Researcher: The target is a peptidyl-prolyl cis-trans isomerase from Gammaproteobacteria: MNPENVKTVQENSQVEISFKLSLLDGTLVEKTEEDEVFAFQIGDGQFLNNLDELLIGLEVGTTGKFTLMPEQAFGLPDPVNFQTMPKSDFPEDMPLEEGYVIGFNTPTGEEVPATIYDVKENEVVIDFNHPLSGQVVVFEAKIESILS

The starting binder is a nanobody: EVQLVESGGGLVEAGGSLRLSCVASGLAISYYNLAWFRQVPGQEREFVSHISFFLGRTYYADSVKGRFTISRDNAKNAMYLQMNELKPDDTAVYYCAAADITKTGYRDPDEYVFWGQGTQVTVSS

Here is the predicted structure of the unmutated complex.
């Protein structure tokens, strides 16, 4: 019986992959270059919320292509994370263009990211959700090697 | 208005080190693909280094690989270029740049929409 001689990706495997992450409409987010590999350990937290667990069970040379609903990817947007603010609350040098991810200073001096969701005449709607929340993503990965 | 402001340039002897900083205002820099480019007068901007949005993967021009290190600090809204073992050929104006996460041609300056004004690095022999 030889199935046990076929090495497959397991939890905690050290693997090398080539990958492509895109949105449903084909918009590319990130990919490895030709002849490049990305090395990591399954479960090490580099991939958002279990995306790397999709690779468990795959053999070297196998390509997986996974279409992920927002709940499996960057999450659904939470309506409480939208905030409407007057334009006068913003520094004059801050871009108020829909889709830009800008920094907000907290009272403690930390800068938190937020997306300009809608720009109105005297107000802007600010979205504090992850910029890719609500998006369907396509994750394609080839197992180039299993190192451990 | 978005501003990317480089600093840390200067005059250094060959073999020396400099650390460039790029501080952003108006953007959350951690949510962009980021790069350093450099330019010698009369030449096109040359790709130096890139750090990706999704996994923070780093890329380098062959001429700087092993000597330069790109990094970022989300809490300071800043990107850095540590430049070691500097050579006279590294003399240039260095620019930081940012691209939307949908722009993946990291070596192509036309993919970047926000640019700093540059900082001069001069390496004497």
């Amino acid at each position: 019986m030889n199935p046990e001689n076929v090495k497959t990706v397991q939890e905690n495997s050290q693997v090398e992959i080539s990958f492509k992450l895109s949105l449903l409409d084909g918009t590319l987010v990130e990919k490895t270059e030709e002849d490049e590999v990305f090395a990591f350990q399954i479960g090490d937290g580099q991939f958002l919320n279990n995306l790397d667990e999709l690779l468990i069970g795959l053999e070297v040379g196998t390509t997986g292509k996974f279409t992920l609903m927002p709940e499996q990817a960057f999450g659904l947007p939470d309506p409480v994370n939208f905030q409407t603010m007057p334009k006068s609350d913003f520094p004059e040098d801050m871009p108020l263009e829909e889709g830009y991810v800008i920094g907000f200073n907290t009272p403690t001096g930390e800068e938190v990211p937020a997306t300009i969701y809608d720009v109105k005449e005297n107000e802007v709607v600010i979205d504090f959700n992850h910029p890719l929340s609500g998006q369907v993503v396509v994750f394609e990965a080839k197992i180039e090697s299993i190192l451990s | 208005e978005v501003q990317l402001v480089e600093s840390g340039g200067g005059l250094v002897e060959a073999g020396g080190s400099l650390r460039l900083s790029c501080v952003a205002s108006g953007l959350a820099i951690s949510y962009y693909n980021l790069a350093w480019f450099r330019q010698v007068p009369g030449q096109e901007r040359e790709f130096v280094s890139h750090i990706s949005f999704f996994l923070g993967r780093t890329y380098y021009a062959d001429s700087v690989k092993g000597r330069f290190t790109i990094s970022r600090d989300n809490a300071k809204n800043a990107m850095y270029l540590q430049m070691n073992e500097l050579k006279p050929d590294d003399t240039a104006v260095y620019y930081c740049a940012a691209a939307d996460i949908t722009k993946t041609g990291y070596r192509d300056p036309d993919e970047y929409v926000f640019w700093g004004q540059g900082t001069q690095v001069t390496v004497s022999s």

Where do they meet?

Modeller: The binder's CDR1 lies against target Val101 and Pro113. CDR2 covers a hydrophobic patch around target Phe19, Phe47 and Phe74, bordered by the acidic Glu30 and Glu36, while CDR3 reaches target Leu28, Glu33 and Leu132. All structures and outcomes here are computed, not measured. Numbering is sequential along each chain rather than following an antibody scheme.

Researcher: How does the R57K variant rank against the starting design, our parent sequence?

Modeller: Below it in predicted binding. Arg57 in the binder's CDR2 rests against target Phe19, Thr32 and Phe38 and forms a salt bridge with Glu36. With lysine, the binder has no reliable placement. Positive charge alone therefore seems insufficient, perhaps because arginine's flat guanidinium group also suits the packing.

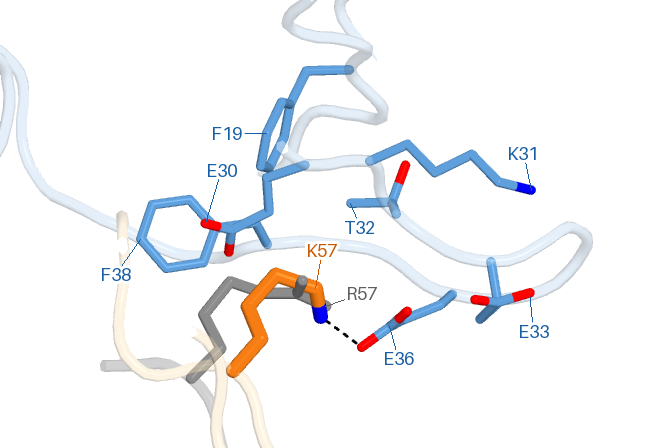
R57K is shown with the old side chain in gray, the new one in orange and target residues, including Phe19, Glu36 and Phe38, in blue. Throughout, dashed lines are the polar contacts of just the one model drawn; some don't hold up in repeat predictions, and the text doesn't count them.

Researcher: Is binding lost, kept or gained with H50R?

Modeller: It is predicted to decline. Binder His50, in CDR2, has no steady contact with the target, and the arginine variant's pose is uncertain, so the contacts don't explain the loss.

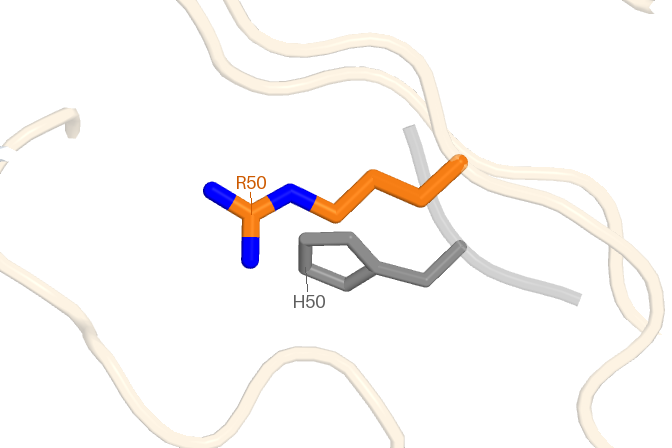
H50R is shown with no target residue close enough to draw.

Researcher: Is A28P favourable or unfavourable?

Modeller: Neither; the prediction is about neutral, and the parent sequence stays. Binder Ala28, in CDR1, makes a backbone hydrogen bond with target Val101 and touches Val101, Ile102 and Pro113. Proline, which has no backbone NH, keeps only the Pro113 contact. Why that costs so little is unclear.

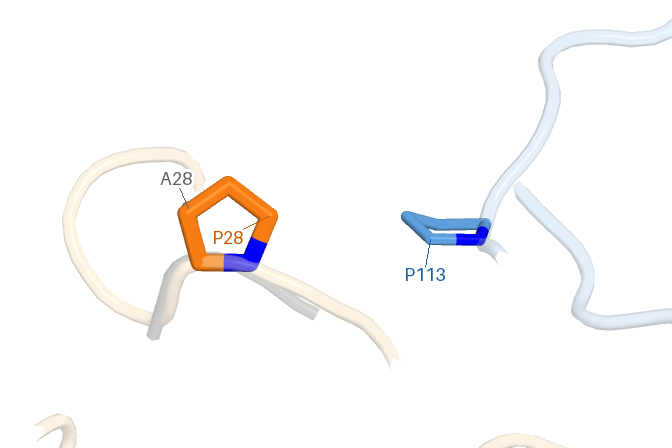
A28P is shown beside target Pro113, with the old binder laid onto the new pose.

Researcher: What consequence does Y31R have?

Modeller: Predicted binding becomes weaker. The binder's Tyr31, in CDR1, lies against target Val101, Pro113 and Pro131. Arginine leaves no dependable pose, and a charged group plausibly suits this nonpolar surface less than a ring does.

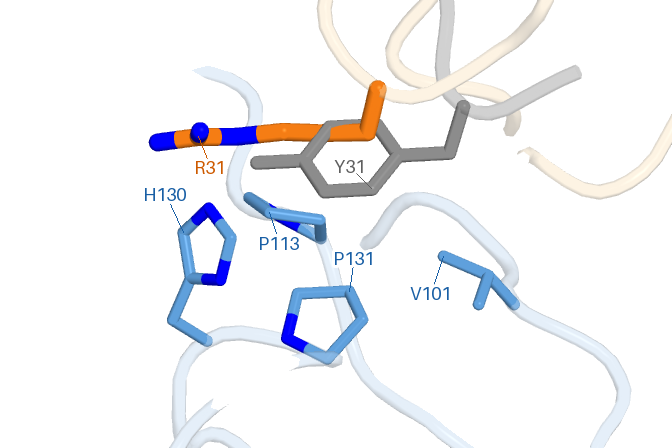
Y31R is shown with target Val101, Pro113, His130 and Pro131.

Researcher: Where does Y31E rank against the parent sequence?

Modeller: Below it, as modelled. With glutamate in place of the ring on that same patch, the complex is again poorly defined. Since either charge hurts, the likely common cause is the loss of tyrosine's packing.

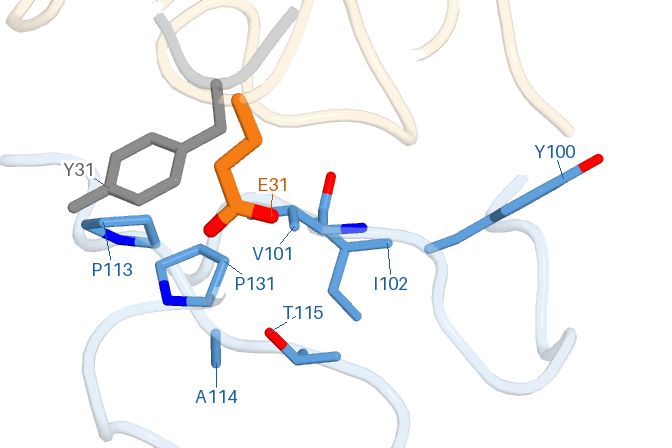
Y31E is laid onto the earlier design's pose, near target Val101, Pro113 and Pro131.

Researcher: Is binding lost, kept or gained with F54K?

Modeller: Predicted binding declines sharply. Binder Phe54, in CDR2, sits among target Phe19, Leu21, Glu30, Phe47 and Phe74, with its backbone hydrogen-bonded to Glu30. The lysine variant cannot be placed with confidence. Burying a charge among mostly hydrophobic residues is probably costly, even with a glutamate nearby.

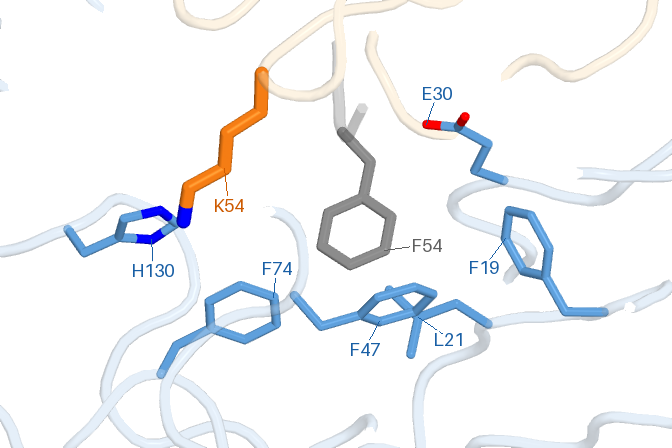
F54K is laid onto the earlier design's pose, among target Phe19, Leu21, Phe47 and Phe74.

Researcher: Is I101V favourable or unfavourable?

Modeller: Unfavourable in the prediction. Binder Ile101, in CDR3, touches target Leu132, and valine leaves the binding mode unresolved. The extra carbon may be needed to reach that leucine.

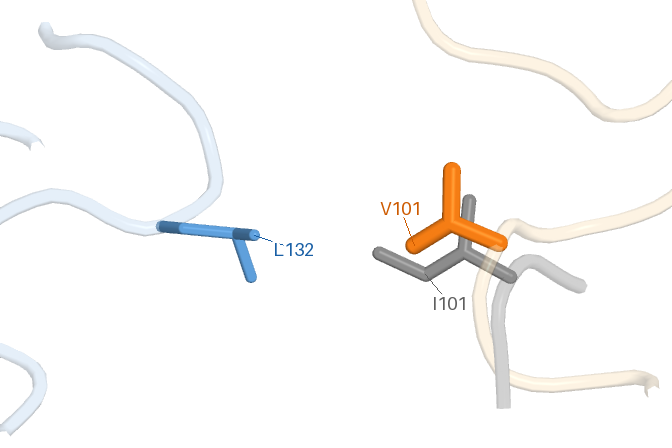
I101V is shown next to target Leu132.

Researcher: What does S52P do to binding?

Modeller: It is expected to weaken it. Binder Ser52, in CDR2, hydrogen-bonds to target Glu30, whereas the proline variant has no trustworthy pose. Proline cannot donate that bond and restricts the backbone; either could matter.

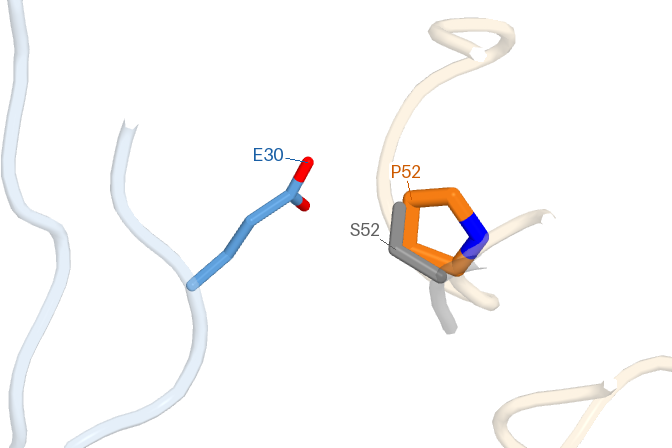
S52P is shown next to target Glu30.

Researcher: How does F54L rank against the parent sequence?

Modeller: Above it in predicted binding, so it is carried forward. Leucine keeps the phenylalanine's contact with target Phe74 and adds Leu48, while giving up Phe19, Leu21, Glu30 and Phe47. Elsewhere, binder Leu55 gains packing against target Glu30, and binder Thr104 against target Val29. Taken with the lysine result, this suggests the pocket favours a hydrophobic side chain but needs no ring.

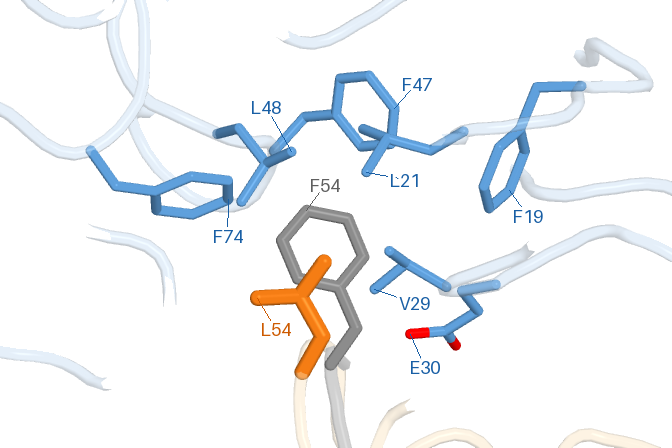
F54L is shown among target residues including Phe19, Phe47, Leu48 and Phe74.

Researcher: Is binding lost, kept or gained with Y59H?

Modeller: A gain is predicted, and the substitution joins the parent sequence. In the F54L design, binder Tyr59 in CDR2 touches target Glu36 and hydrogen-bonds to the backbone of target Lys31. Histidine bonds to Glu36 instead. Its smaller ring may position a donor better for that carboxylate.

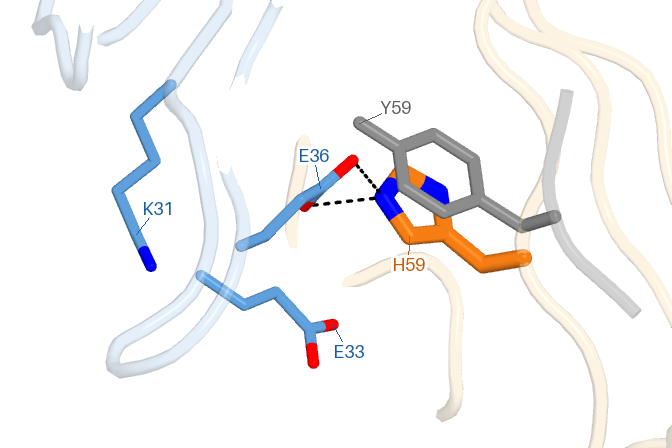
Y59H is shown with target Lys31, Glu33 and Glu36.

Researcher: Is Y32N favourable or unfavourable?

Modeller: Unfavourable, as computed. Binder Tyr32, in CDR1, leans on target Val101 and hydrogen-bonds to its backbone. Asparagine only grazes that residue, probably because it is too short. Other contacts shift too: binder Phe53 loses target Pro131, while binder Phe114 picks up target Pro95.

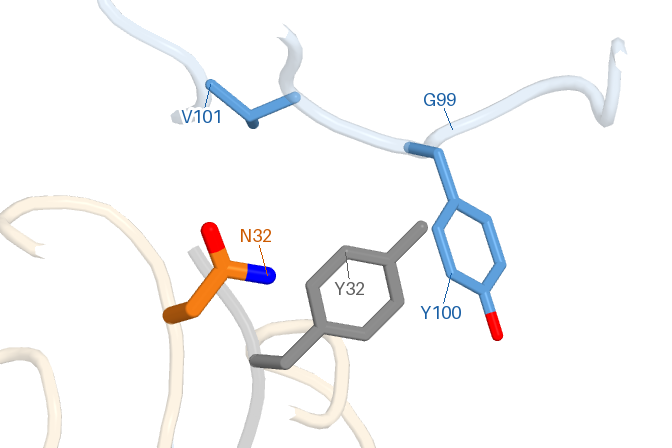
Y32N is shown with target Gly99, Tyr100 and Val101.

Researcher: What consequence does G26R have?

Modeller: Predicted binding becomes stronger, and G26R is carried forward. Binder Gly26, in CDR1, only brushes target Met94, Val101 and Ile102. Arginine lies along target Pro91, Met94 and Pro95, forms a salt bridge with Asp93 and makes a backbone hydrogen bond with Gly103. Its long chain and charged tip appear to suit a loop offering both nonpolar surface and an acid.

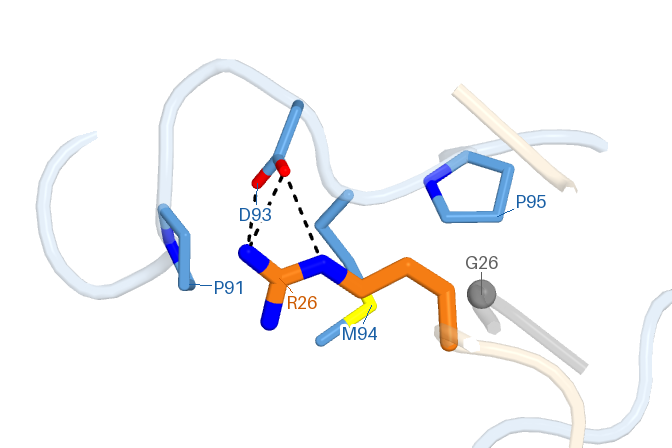
G26R is shown with target Pro91, Asp93, Met94 and Pro95.

Researcher: How does H50R rank against this parent sequence?

Modeller: About level in predicted binding, and it is not kept. Neither histidine nor arginine at binder position 50 contacts the target steadily. The same substitution hurts the starting design, so its effect seems to depend on the surrounding sequence in a way the contacts don't reveal.

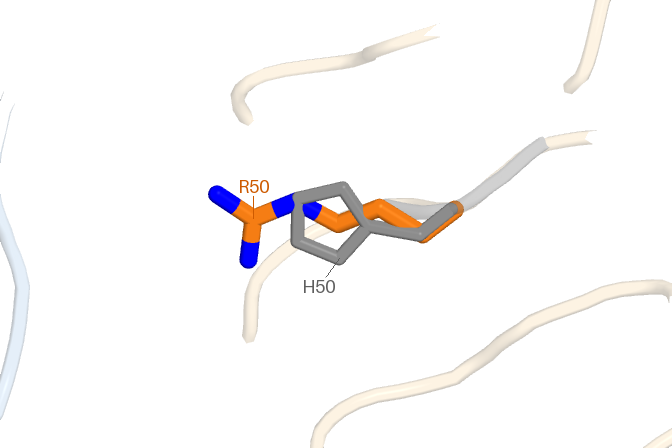
H50R is shown in close-up, with no target residue near enough to include.

Researcher: Is binding lost, kept or gained with Y31I?

Modeller: Modelled binding falls steeply. Isoleucine touches target Val101, Pro113 and Pro131 just as tyrosine does, so the local partners don't explain it. Farther away, binder Glu1 loses its backbone hydrogen bond with target Asp93, and their negative charges come close. Binder Val2 and Arg26 also lose target Pro95. Tyrosine's flat ring may help seat this whole region, which hydrophobicity alone apparently cannot do.

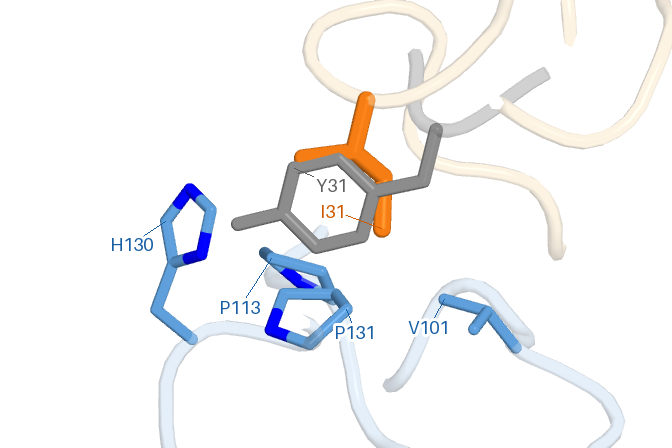
Y31I is shown with target Val101, Pro113, His130 and Pro131.

Researcher: Is A28P favourable or unfavourable in the current parent sequence?

Modeller: Unfavourable for predicted binding. Proline keeps alanine's packing against target Pro113 and adds Val101 and Ile102, but loses the backbone hydrogen bond with Val101. Binder Arg26 gains hydrogen bonds elsewhere, yet loses target Pro91 and its salt bridge with Asp93, and binder Glu1 loses its bond to that aspartate. Disturbing Arg26 could explain why proline hurts here but is tolerated in the starting design, which has glycine at 26.

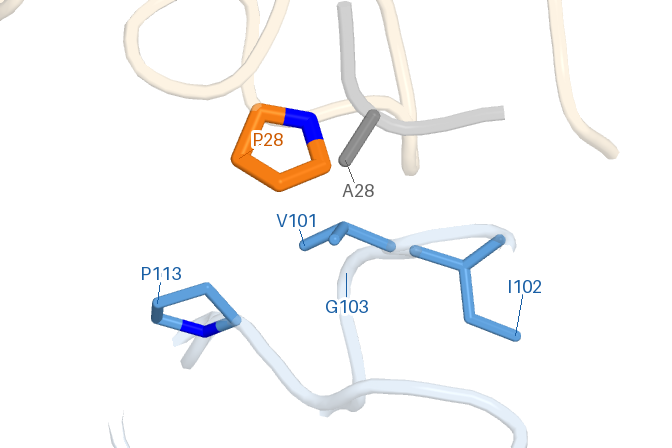
A28P is shown with target Val101, Ile102, Gly103 and Pro113.

Researcher: What does R57Y do to binding?

Modeller: It weakens it in the prediction. In this parent sequence, binder Arg57 forms salt bridges with target Glu30 and Glu36, bonds to the Lys31 backbone and packs against Phe19, Glu30, Thr32 and Phe38. Tyrosine retains only Thr32 and Phe38, adding a hydrogen bond to the backbone of target Val37. With lysine also worse, the site seems to favour arginine's charge and shape together.

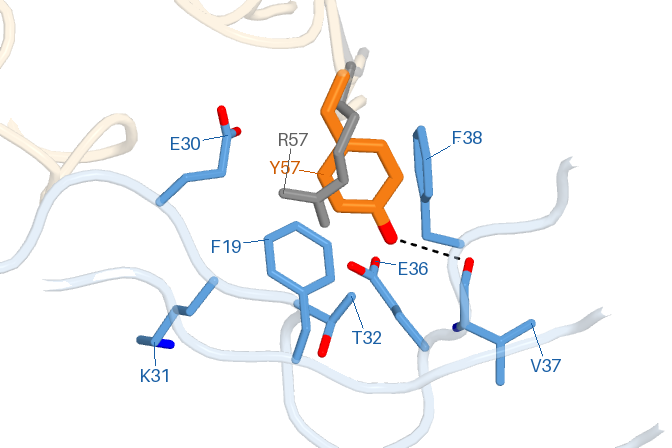
R57Y is shown among target residues including Glu30, Glu36, Val37 and Phe38.

Researcher: Where does L27E rank against the parent sequence?

Modeller: Below it in predicted binding. Binder Leu27, in CDR1, only skims target Val101, Ile102 and Gly103. Glutamate reaches target Tyr100 and hydrogen-bonds to the Val101 backbone. However, binder Tyr32 loses its own bond to that backbone, binder Arg26 loses target Pro95, and binder Ile101 loses target Pro131. The new contacts may come at the expense of more useful ones.

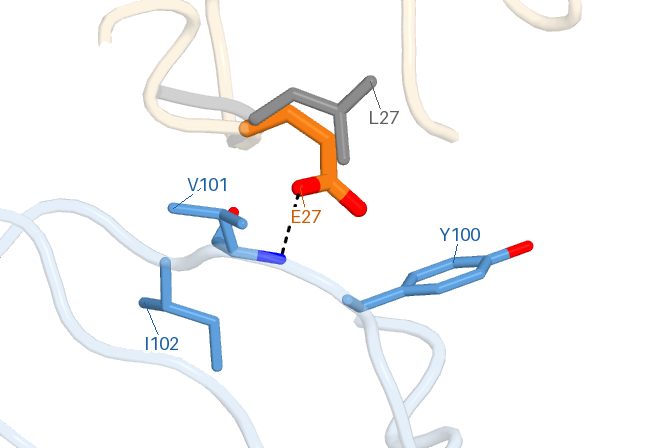
L27E is shown with target Tyr100, Val101 and Ile102.

Researcher: Which design is best overall?

Modeller: G26R/F54L/Y59H, which ranks far above the start in predicted binding and has a confidently modelled interface. Its sequence is: EVQLVESGGGLVEAGGSLRLSCVASRLAISYYNLAWFRQVPGQEREFVSHISFLLGRTHYADSVKGRFTISRDNAKNAMYLQMNELKPDDTAVYYCAAADITKTGYRDPDEYVFWGQGTQVTVSS

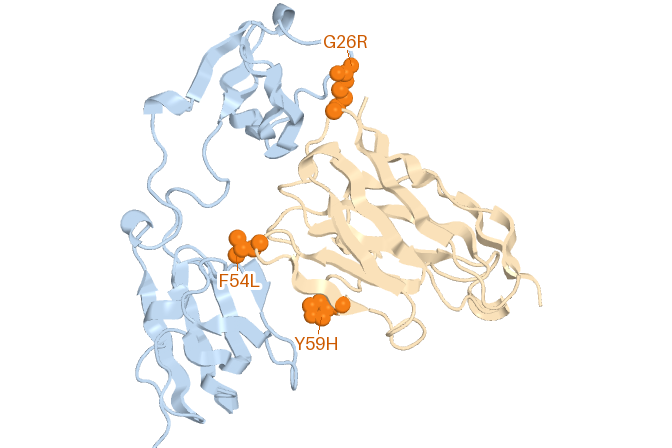
The whole final complex shows the target in pale blue and the binder in pale orange, with the G26R/F54L/Y59H side chains as orange spheres.

Researcher: What does this target want from a binder?

Modeller: In the binder's CDR2, the predictions favour hydrophobic packing bordered by hydrogen-bond donors. Leu54 fits against target Leu48 and Phe74, while binder Ser52, Arg57 and His59 engage the acidic edge formed by target Glu30 and Glu36.

In the binder's CDR1, they favour Arg26 for the target's Asp93 loop, a free backbone NH at 28, and tyrosines at 31 and 32 around target Val101. In CDR3, they prefer isoleucine to valine at 101.

They disfavour charge at binder positions 31 and 54, isoleucine at 31, glutamate at 27, asparagine at 32, and lysine or tyrosine at 57. Proline is disfavoured at 52, and at 28 in the final design. A new contact is best weighed against whatever it displaces.